# Fitting a nanobody to a helical face of RecX

The site considered here, on the regulatory protein RecX from Anaerolineae, asks a binder to cover a hydrophobic patch while accommodating charges of both signs. Its helices present tyrosines, leucines, valine and methionine alongside lysine, arginine and aspartate. The binder was a 126-residue nanobody that met this surface mainly through its CDR3 loop. All structures and outcomes were computed rather than measured, and may be mistaken. Numbering is sequential along each chain and follows no antibody scheme.

Target: MLQSKKRVADAIDYLQEQATLDAAYRRDDDIVHYEKIILVLKRMGYRRAVAYLKTEAAIWRAMKRKQEYDLYRVVLNMVLPPK

Starting design: QVQLVESGGGSVQAGGSLRLSCAASGNTVSDYNMGWFRQAPGKEREGVAALYISDGSTYYADSVKGRFTVSLDNAKNTVYLQMNSLKPEDTALYYCAANDAGLRFRGLRTPLWVYWGQGTQVTVSA

Folding the sequences together gives this model.
Amino acid sequence: MLQSKKRVADAIDYLQEQATLDAAYRRDDDIVHYEKIILVLKRMGYRRAVAYLKTEAAIWRAMKRKQEYDLYRVVLNMVLPPK
Amino acid sequence: QVQLVESGGGSVQAGGSLRLSCAASGNTVSDYNMGWFRQAPGKEREGVAALYISDGSTYYADSVKGRFTVSLDNAKNTVYLQMNSLKPEDTALYYCAANDAGLRFRGLRTPLWVYWGQGTQVTVSA
């Protein structure tokens, strides 16, 4: 439980950092995803937030939208327990 | 699927230099962002250096800036880490890592990296 809270907090901090990068490294449409993911991580419980992220990743993969899929995949890697 | 093999590790006295190599097979290194990580005994794995292929940007841990340089040789399908002015604190198992070139996330955080080598030991004696 404490470990999952730390992983979630680290993910939020990371997404906030990415949102402030220079426009050369950050796209405006990515900001929409960052802000939504941050809200989900802050407002939902851990299990529901993970389920949301898995659902989003699956949808973007099925649509063959690799860049969006990768956004959700990386966040999952941050919040799930280490392998 | 890319496979990564590190080499060039060894023992060296403080102040010395080493060059690590990471040979890729199965895919061209130019399809990936490439990174170097290290793990000292009892410590968490940490990012050391990365090269992002889309714009050639490099990232370095503060502790190695000015001493370490990451570079790419496409012809040899190999990424290098040149390590100069080595310190005992640089002693660690060094890993090569990669992620897909299209990844828009930046930095040295371990969860960004998907493909990993087995590591090469670097030991720096006082």

## Step 1: D55N and R104H

The binder's Asp55, in CDR2, only grazed target Tyr25. Its Arg104, in CDR3, lay against target Arg27, formed a salt bridge with Asp30 and hydrogen-bonded to Gln67. In the D55N/R104H variant, the predicted association was weaker than in the starting design, which was retained. No reliable pose emerged. Histidine, shorter and mostly neutral, would struggle to keep the salt bridge, although D55N may also have contributed.

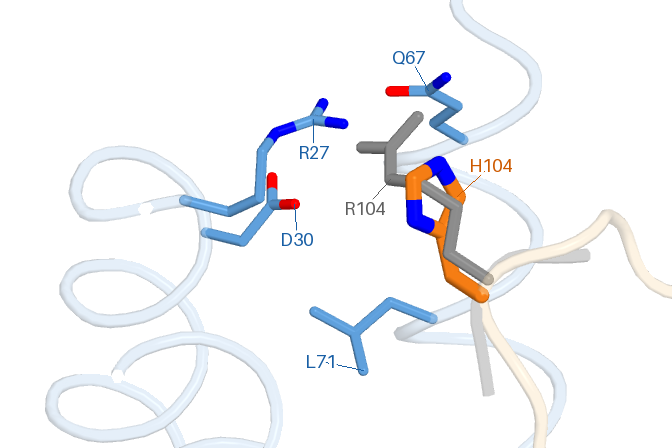
R104H near target Arg27, Asp30 and Gln67, with the old side chain gray, the new one orange and target residues blue. Dashes in these pictures mark polar contacts in a single prediction; the description keeps to bonds found in a majority of the models.

## Step 2: R104E and R106M

R104E reversed the charge facing target Asp30, while R106M replaced a CDR3 arginine that rested on target Tyr25 and made backbone hydrogen bonds to Tyr14 and Gln18. The variant was expected to be less able to bind and was dropped. Its placement was uncertain. Repulsion from Asp30 is a plausible cause, but the edits were not separated.

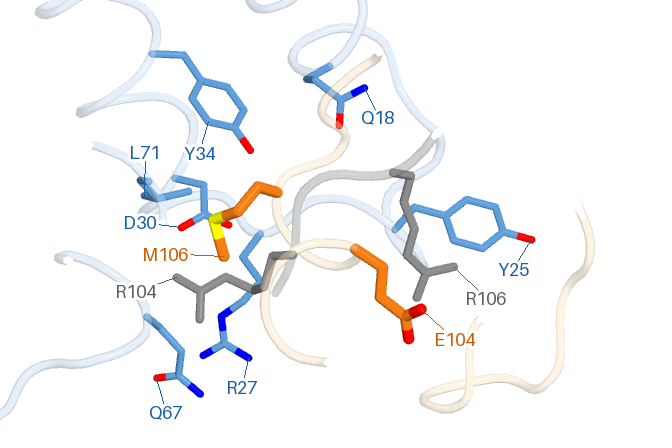
R104E and R106M laid onto the earlier pose, near target Gln18, Tyr25, Arg27 and Asp30.

## Step 3: N99R and P111D

In the binder's CDR3, Asn99 had no steady contact, and Pro111 sat against target Asn77 and Met78. Predicted affinity following N99R/P111D increased greatly, making this the best design so far.

Asp111 kept both neighbours and added a backbone hydrogen bond to Asn77, while Arg99 merely brushed target Asp70 and Val74. The pose shifted: binder Tyr32 reached target Lys66, binder Asp100 engaged Gln67 and Asp70, and binder Arg104 left its former partners. Removing proline frees a backbone NH and loosens the loop, which may have helped, but neither edit can take sole credit.

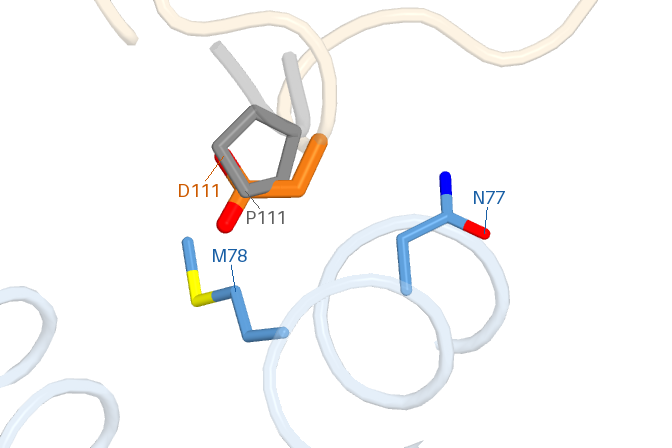
P111D beside target Asn77 and Met78.

## Step 4: Y115W

The binder's Tyr115, at the end of CDR3, lay against target Tyr69 and Asp70 and hydrogen-bonded to the latter. Carrying Y115W, the binder was predicted to bind far less readily, so tyrosine stayed. Tryptophan kept the Tyr69 contact and a hydrogen bond but no longer nestled against Asp70. The bulkier ring may have fitted poorly, though this modest change hardly explains so large a loss.

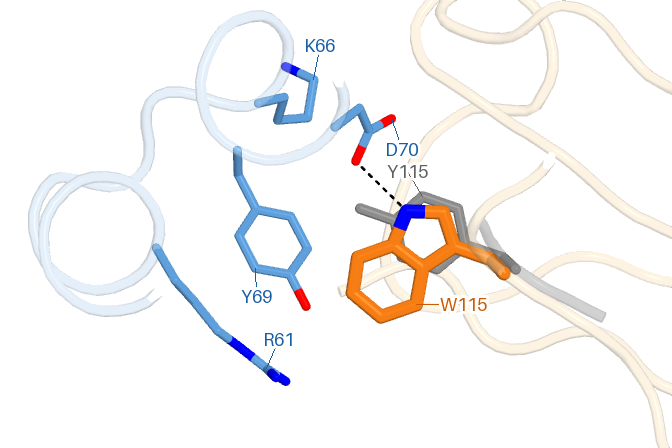
Y115W near target Arg61, Lys66, Tyr69 and Asp70.

## Step 5: R104I and F105L

Binder Arg104 now rested on target Tyr25, and its neighbour Phe105 sat among target Tyr14, Gln18, Tyr34, Leu71 and Val74. With R104I/F105L in place, modelled binding was much weaker than for the best design so far, and both edits were discarded. No dependable pose was found. Leucine probably filled this largely hydrophobic pocket less well than a flat ring, though losing the arginine may also have mattered.

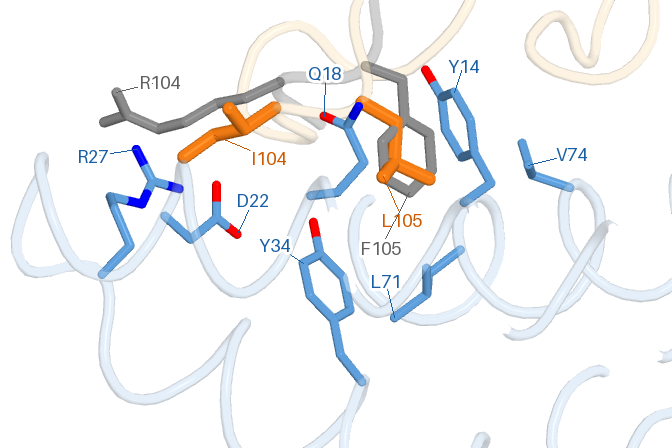
F105L and R104I near target Tyr14, Gln18, Tyr34, Leu71 and Val74.

## Step 6: L112D

The binder's Leu112, in CDR3, touched target Tyr14. In the L112D variant, the computed association was far weaker than in the best design so far, and the edit was rejected. The complex had no convincing pose. A carboxylate beside Tyr14, Val74 and Met78 would probably shed water without finding a compensating charge.

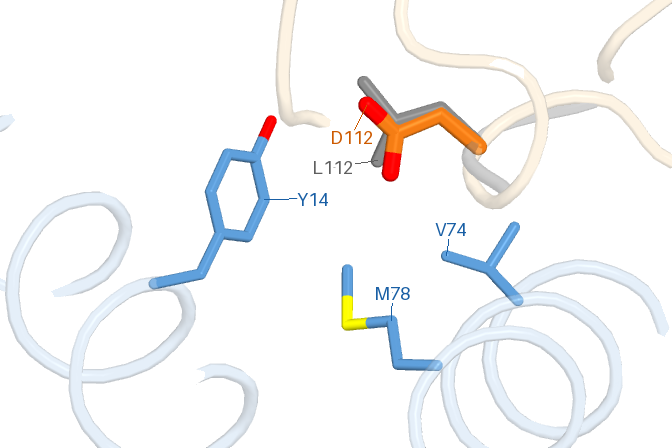
L112D laid onto the earlier pose, near target Tyr14, Val74 and Met78.

## Step 7: I53T and S54R

Neither Ile53 nor Ser54, in the binder's CDR2, touched the target consistently. The I53T/S54R variant was expected to be better able to bind, and it became the best design so far. The new residues made no steady contact either, so the interface offered no direct explanation.

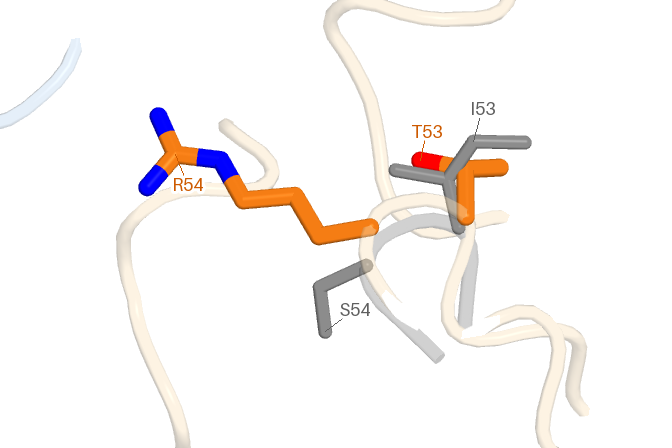
S54R and I53T, with no target residue close enough to be drawn.

## Step 8: Y32V

The binder's Tyr32, in CDR1, lay against target Lys66. Predicted affinity following Y32V decreased, and tyrosine was kept. Valine scarcely reached the lysine, suggesting that a short side chain could not replace the broad surface of the ring.

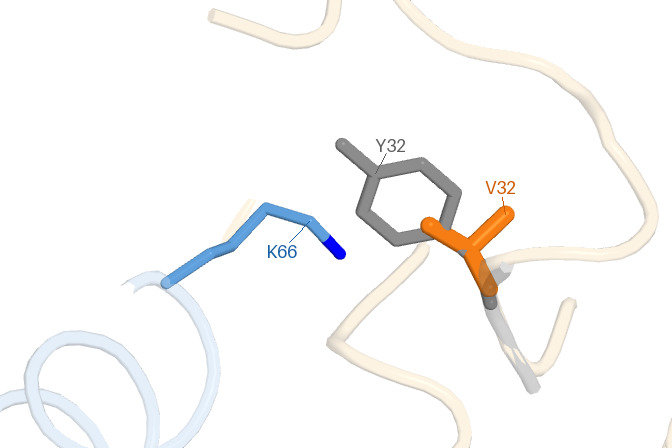
Y32V beside target Lys66.

## Step 9: D31P and F105Y

Binder Asp31, in CDR1, made a backbone hydrogen bond to target Lys66, while binder Phe105 occupied the pocket by Tyr34 and Leu71. With D31P/F105Y, the binder was predicted to bind much less readily, and neither edit was kept. No trustworthy pose resulted. Proline could have distorted CDR1, the added hydroxyl could have crowded the pocket, or both.

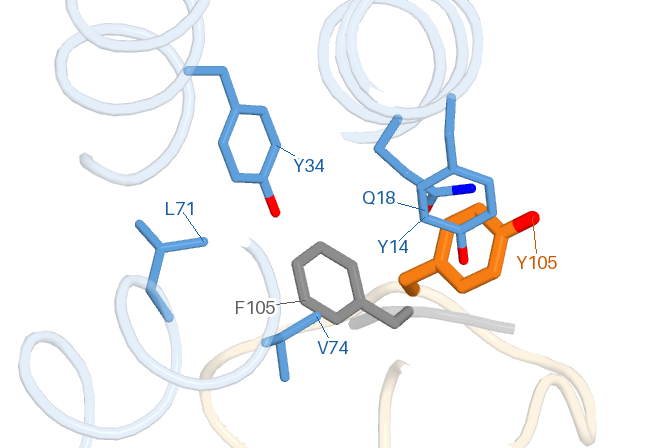
F105Y laid onto the earlier pose, among target Tyr14, Gln18, Tyr34, Leu71 and Val74.

## Step 10: L112T

Binder Leu112 still touched only target Tyr14. With L112T in place, modelled binding was stronger, and this became the best design so far.

Thr112 contacted both Tyr14 and Val74. Binder Arg106 gained a backbone hydrogen bond to target Gln18, and binder Arg109 settled against Tyr14, although Arg104 lost a salt bridge it had acquired with target Asp22. A compact, polar but uncharged side chain may have let the loop seat better.

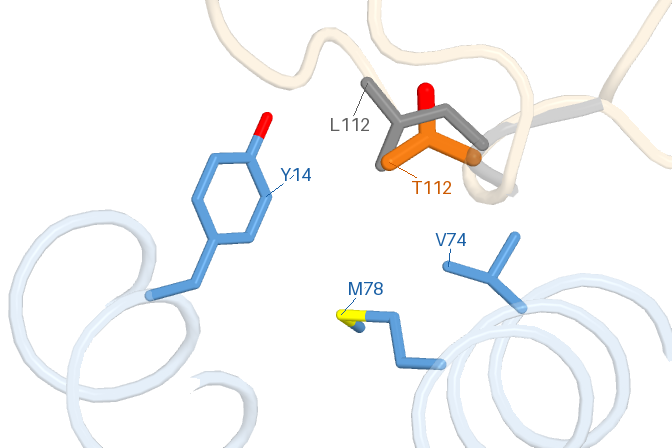
L112T near target Tyr14, Val74 and Met78.

## Step 11: D100S and F105V

The binder's Asp100, in CDR3, formed a salt bridge with target Lys66, hydrogen-bonded to Gln67 and made a backbone hydrogen bond to Asp70, despite their like charges. Binder Phe105 filled its pocket. In the D100S/F105V variant, the predicted association was much weaker than in the best design so far, which was retained.

Ser100 hydrogen-bonded to Asp70 and the Lys66 backbone but could form no salt bridge. Val105 lost Tyr34, Leu71 and Val74, lying instead by target Tyr14, Glu17, Gln18 and Leu21. Backbone bonds from binder Asp31 and Trp113 also disappeared. The lost charge and the vacated pocket were both plausible causes.

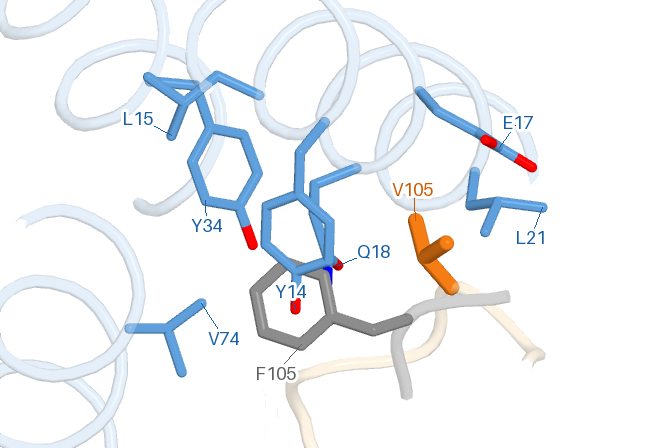
F105V near target Tyr14, Glu17, Gln18, Leu21, Tyr34 and Val74.

## Step 12: A101L and D111E

In the binder's CDR3, Ala101 skimmed target Lys66, while Asp111 lay against Asn77 and Met78, its backbone bonded to Asn77. The A101L/D111E variant was expected to be far less able to bind and was set aside. Glu111 preserved those contacts, Leu101 found no steady partner, and binder Arg106 lost its backbone bond to target Tyr14. The larger side chains may have disturbed the loop, but the contacts explained little.

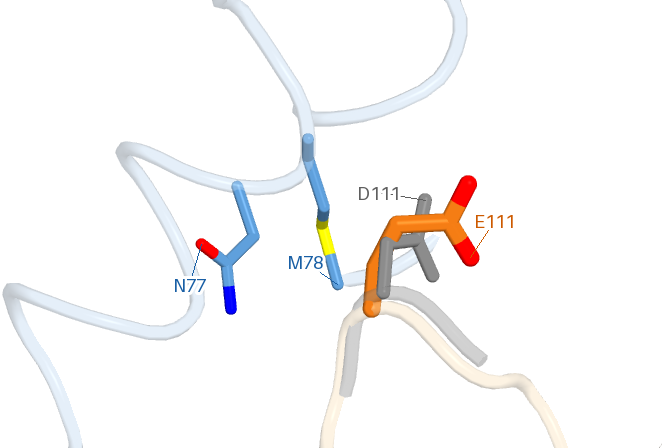
D111E beside target Asn77 and Met78.

## Step 13: T112V

Binder Thr112 touched target Tyr14 and Val74. Predicted affinity following T112V fell sharply, so threonine remained. Valine, nearly identical in shape, touched the same residues, and binder Arg54 merely lost its proximity to target Arg27. The comparison suggested that the hydroxyl mattered, although no contact revealed how.

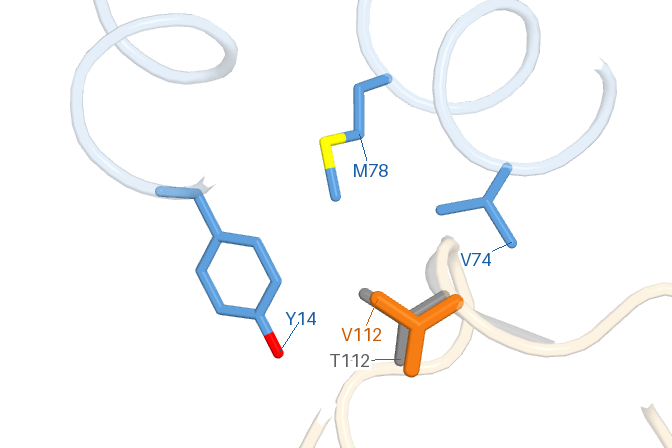
T112V near target Tyr14, Val74 and Met78.

## Step 14: Y32T

Binder Tyr32 still rested against target Lys66. Carrying Y32T, the binder was predicted to bind less readily, and the edit was dropped. Threonine made no steady contact. Lys66 gained a backbone hydrogen bond from binder Gly26 but lost the one from Asp31, along with its salt bridge to Asp100. As with valine, a short side chain apparently gave the lysine too little support.

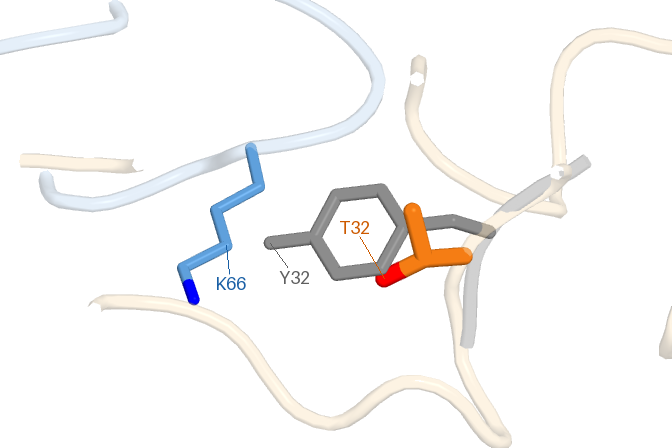
Y32T near target Lys66.

## Step 15: D100E

Binder Asp100 linked target Lys66, Gln67 and Asp70. With D100E in place, modelled binding was far weaker than for the best design so far, and aspartate was kept. No reliable pose was obtained. Because the charge was unchanged, the extra methylene was the likely problem, perhaps displacing the carboxylate from Lys66 or pushing it toward Asp70.

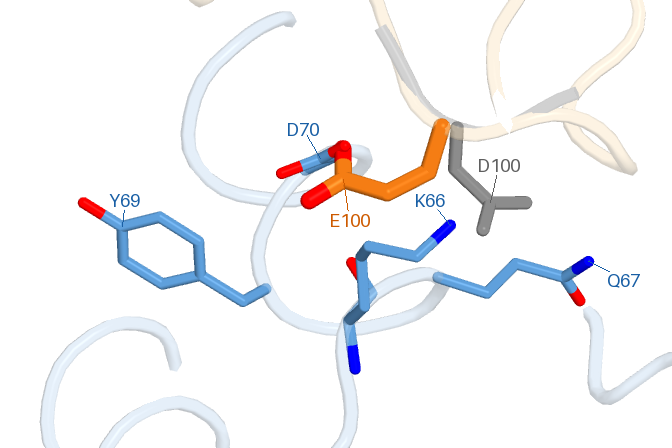
D100E laid onto the earlier pose, near target Lys66, Gln67, Tyr69 and Asp70.

## Step 16: D100T and L103V

These CDR3 edits replaced the binder's Asp100, paired with target Lys66, and its Leu103, which lay against target Asp70 and Leu71. In the D100T/L103V variant, the computed association was much weaker than in the best design so far, and it was not adopted.

Val103 kept both neighbours, and Thr100 hydrogen-bonded to Asp70 but lost Gln67 and the salt bridge. Binder Asp31 and Tyr32 also released Lys66, while Arg104 traded target Tyr25 for Asp30. Loosening around Lys66 was a likely cause, though L103V was never tested alone.

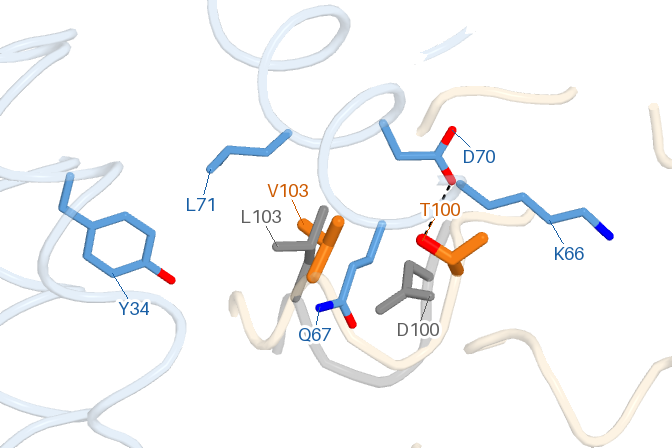
D100T and L103V near target Lys66, Gln67, Asp70 and Leu71.

## What the target favored

The best design overall came from step 10 and carried I53T, S54R, N99R, P111D and L112T. It had a confidently modelled interface and was predicted to bind far better than the starting design.

Final design: QVQLVESGGGSVQAGGSLRLSCAASGNTVSDYNMGWFRQAPGKEREGVAALYTRDGSTYYADSVKGRFTVSLDNAKNTVYLQMNSLKPEDTALYYCAARDAGLRFRGLRTDTWVYWGQGTQVTVSA

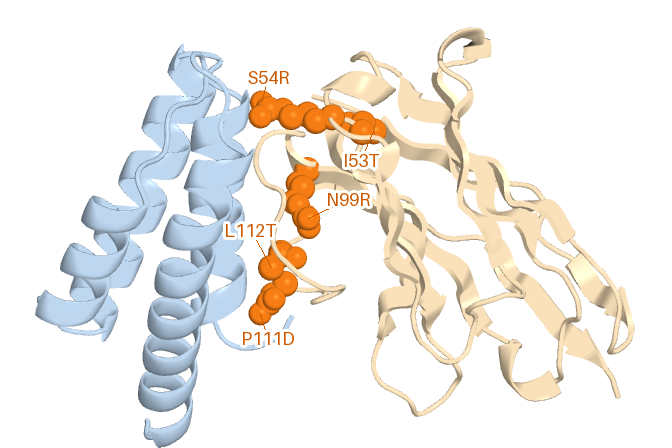
The final complex, with the target pale blue, the binder pale orange and side chains that differ from the start as orange spheres.

The predictions favored a phenyl ring at binder position 105, in the pocket lined by target Tyr14, Gln18, Tyr34, Leu71 and Val74, although its replacements always came with another edit. Around target Lys66, they favored a short acid at binder position 100 and an aromatic ring at 32. Threonine suited binder position 112, against target Tyr14 and Val74, and tyrosine suited 115, against Asp70.

Backbone hydrogen bonds, from binder residue 106 to target Tyr14 and Gln18 and from 111 and 113 to Asn77, also carried the interface. Binder Arg54 ultimately formed a salt bridge with target Asp30, but its contribution was never isolated.

The predictions argued against shortening residue 32, lengthening or neutralizing the acid at 100, placing an acid or a purely hydrophobic side chain at 112, and enlarging the ring at 115. Even conservative edits could be costly at this site, where the models appeared to reward exact length and polarity.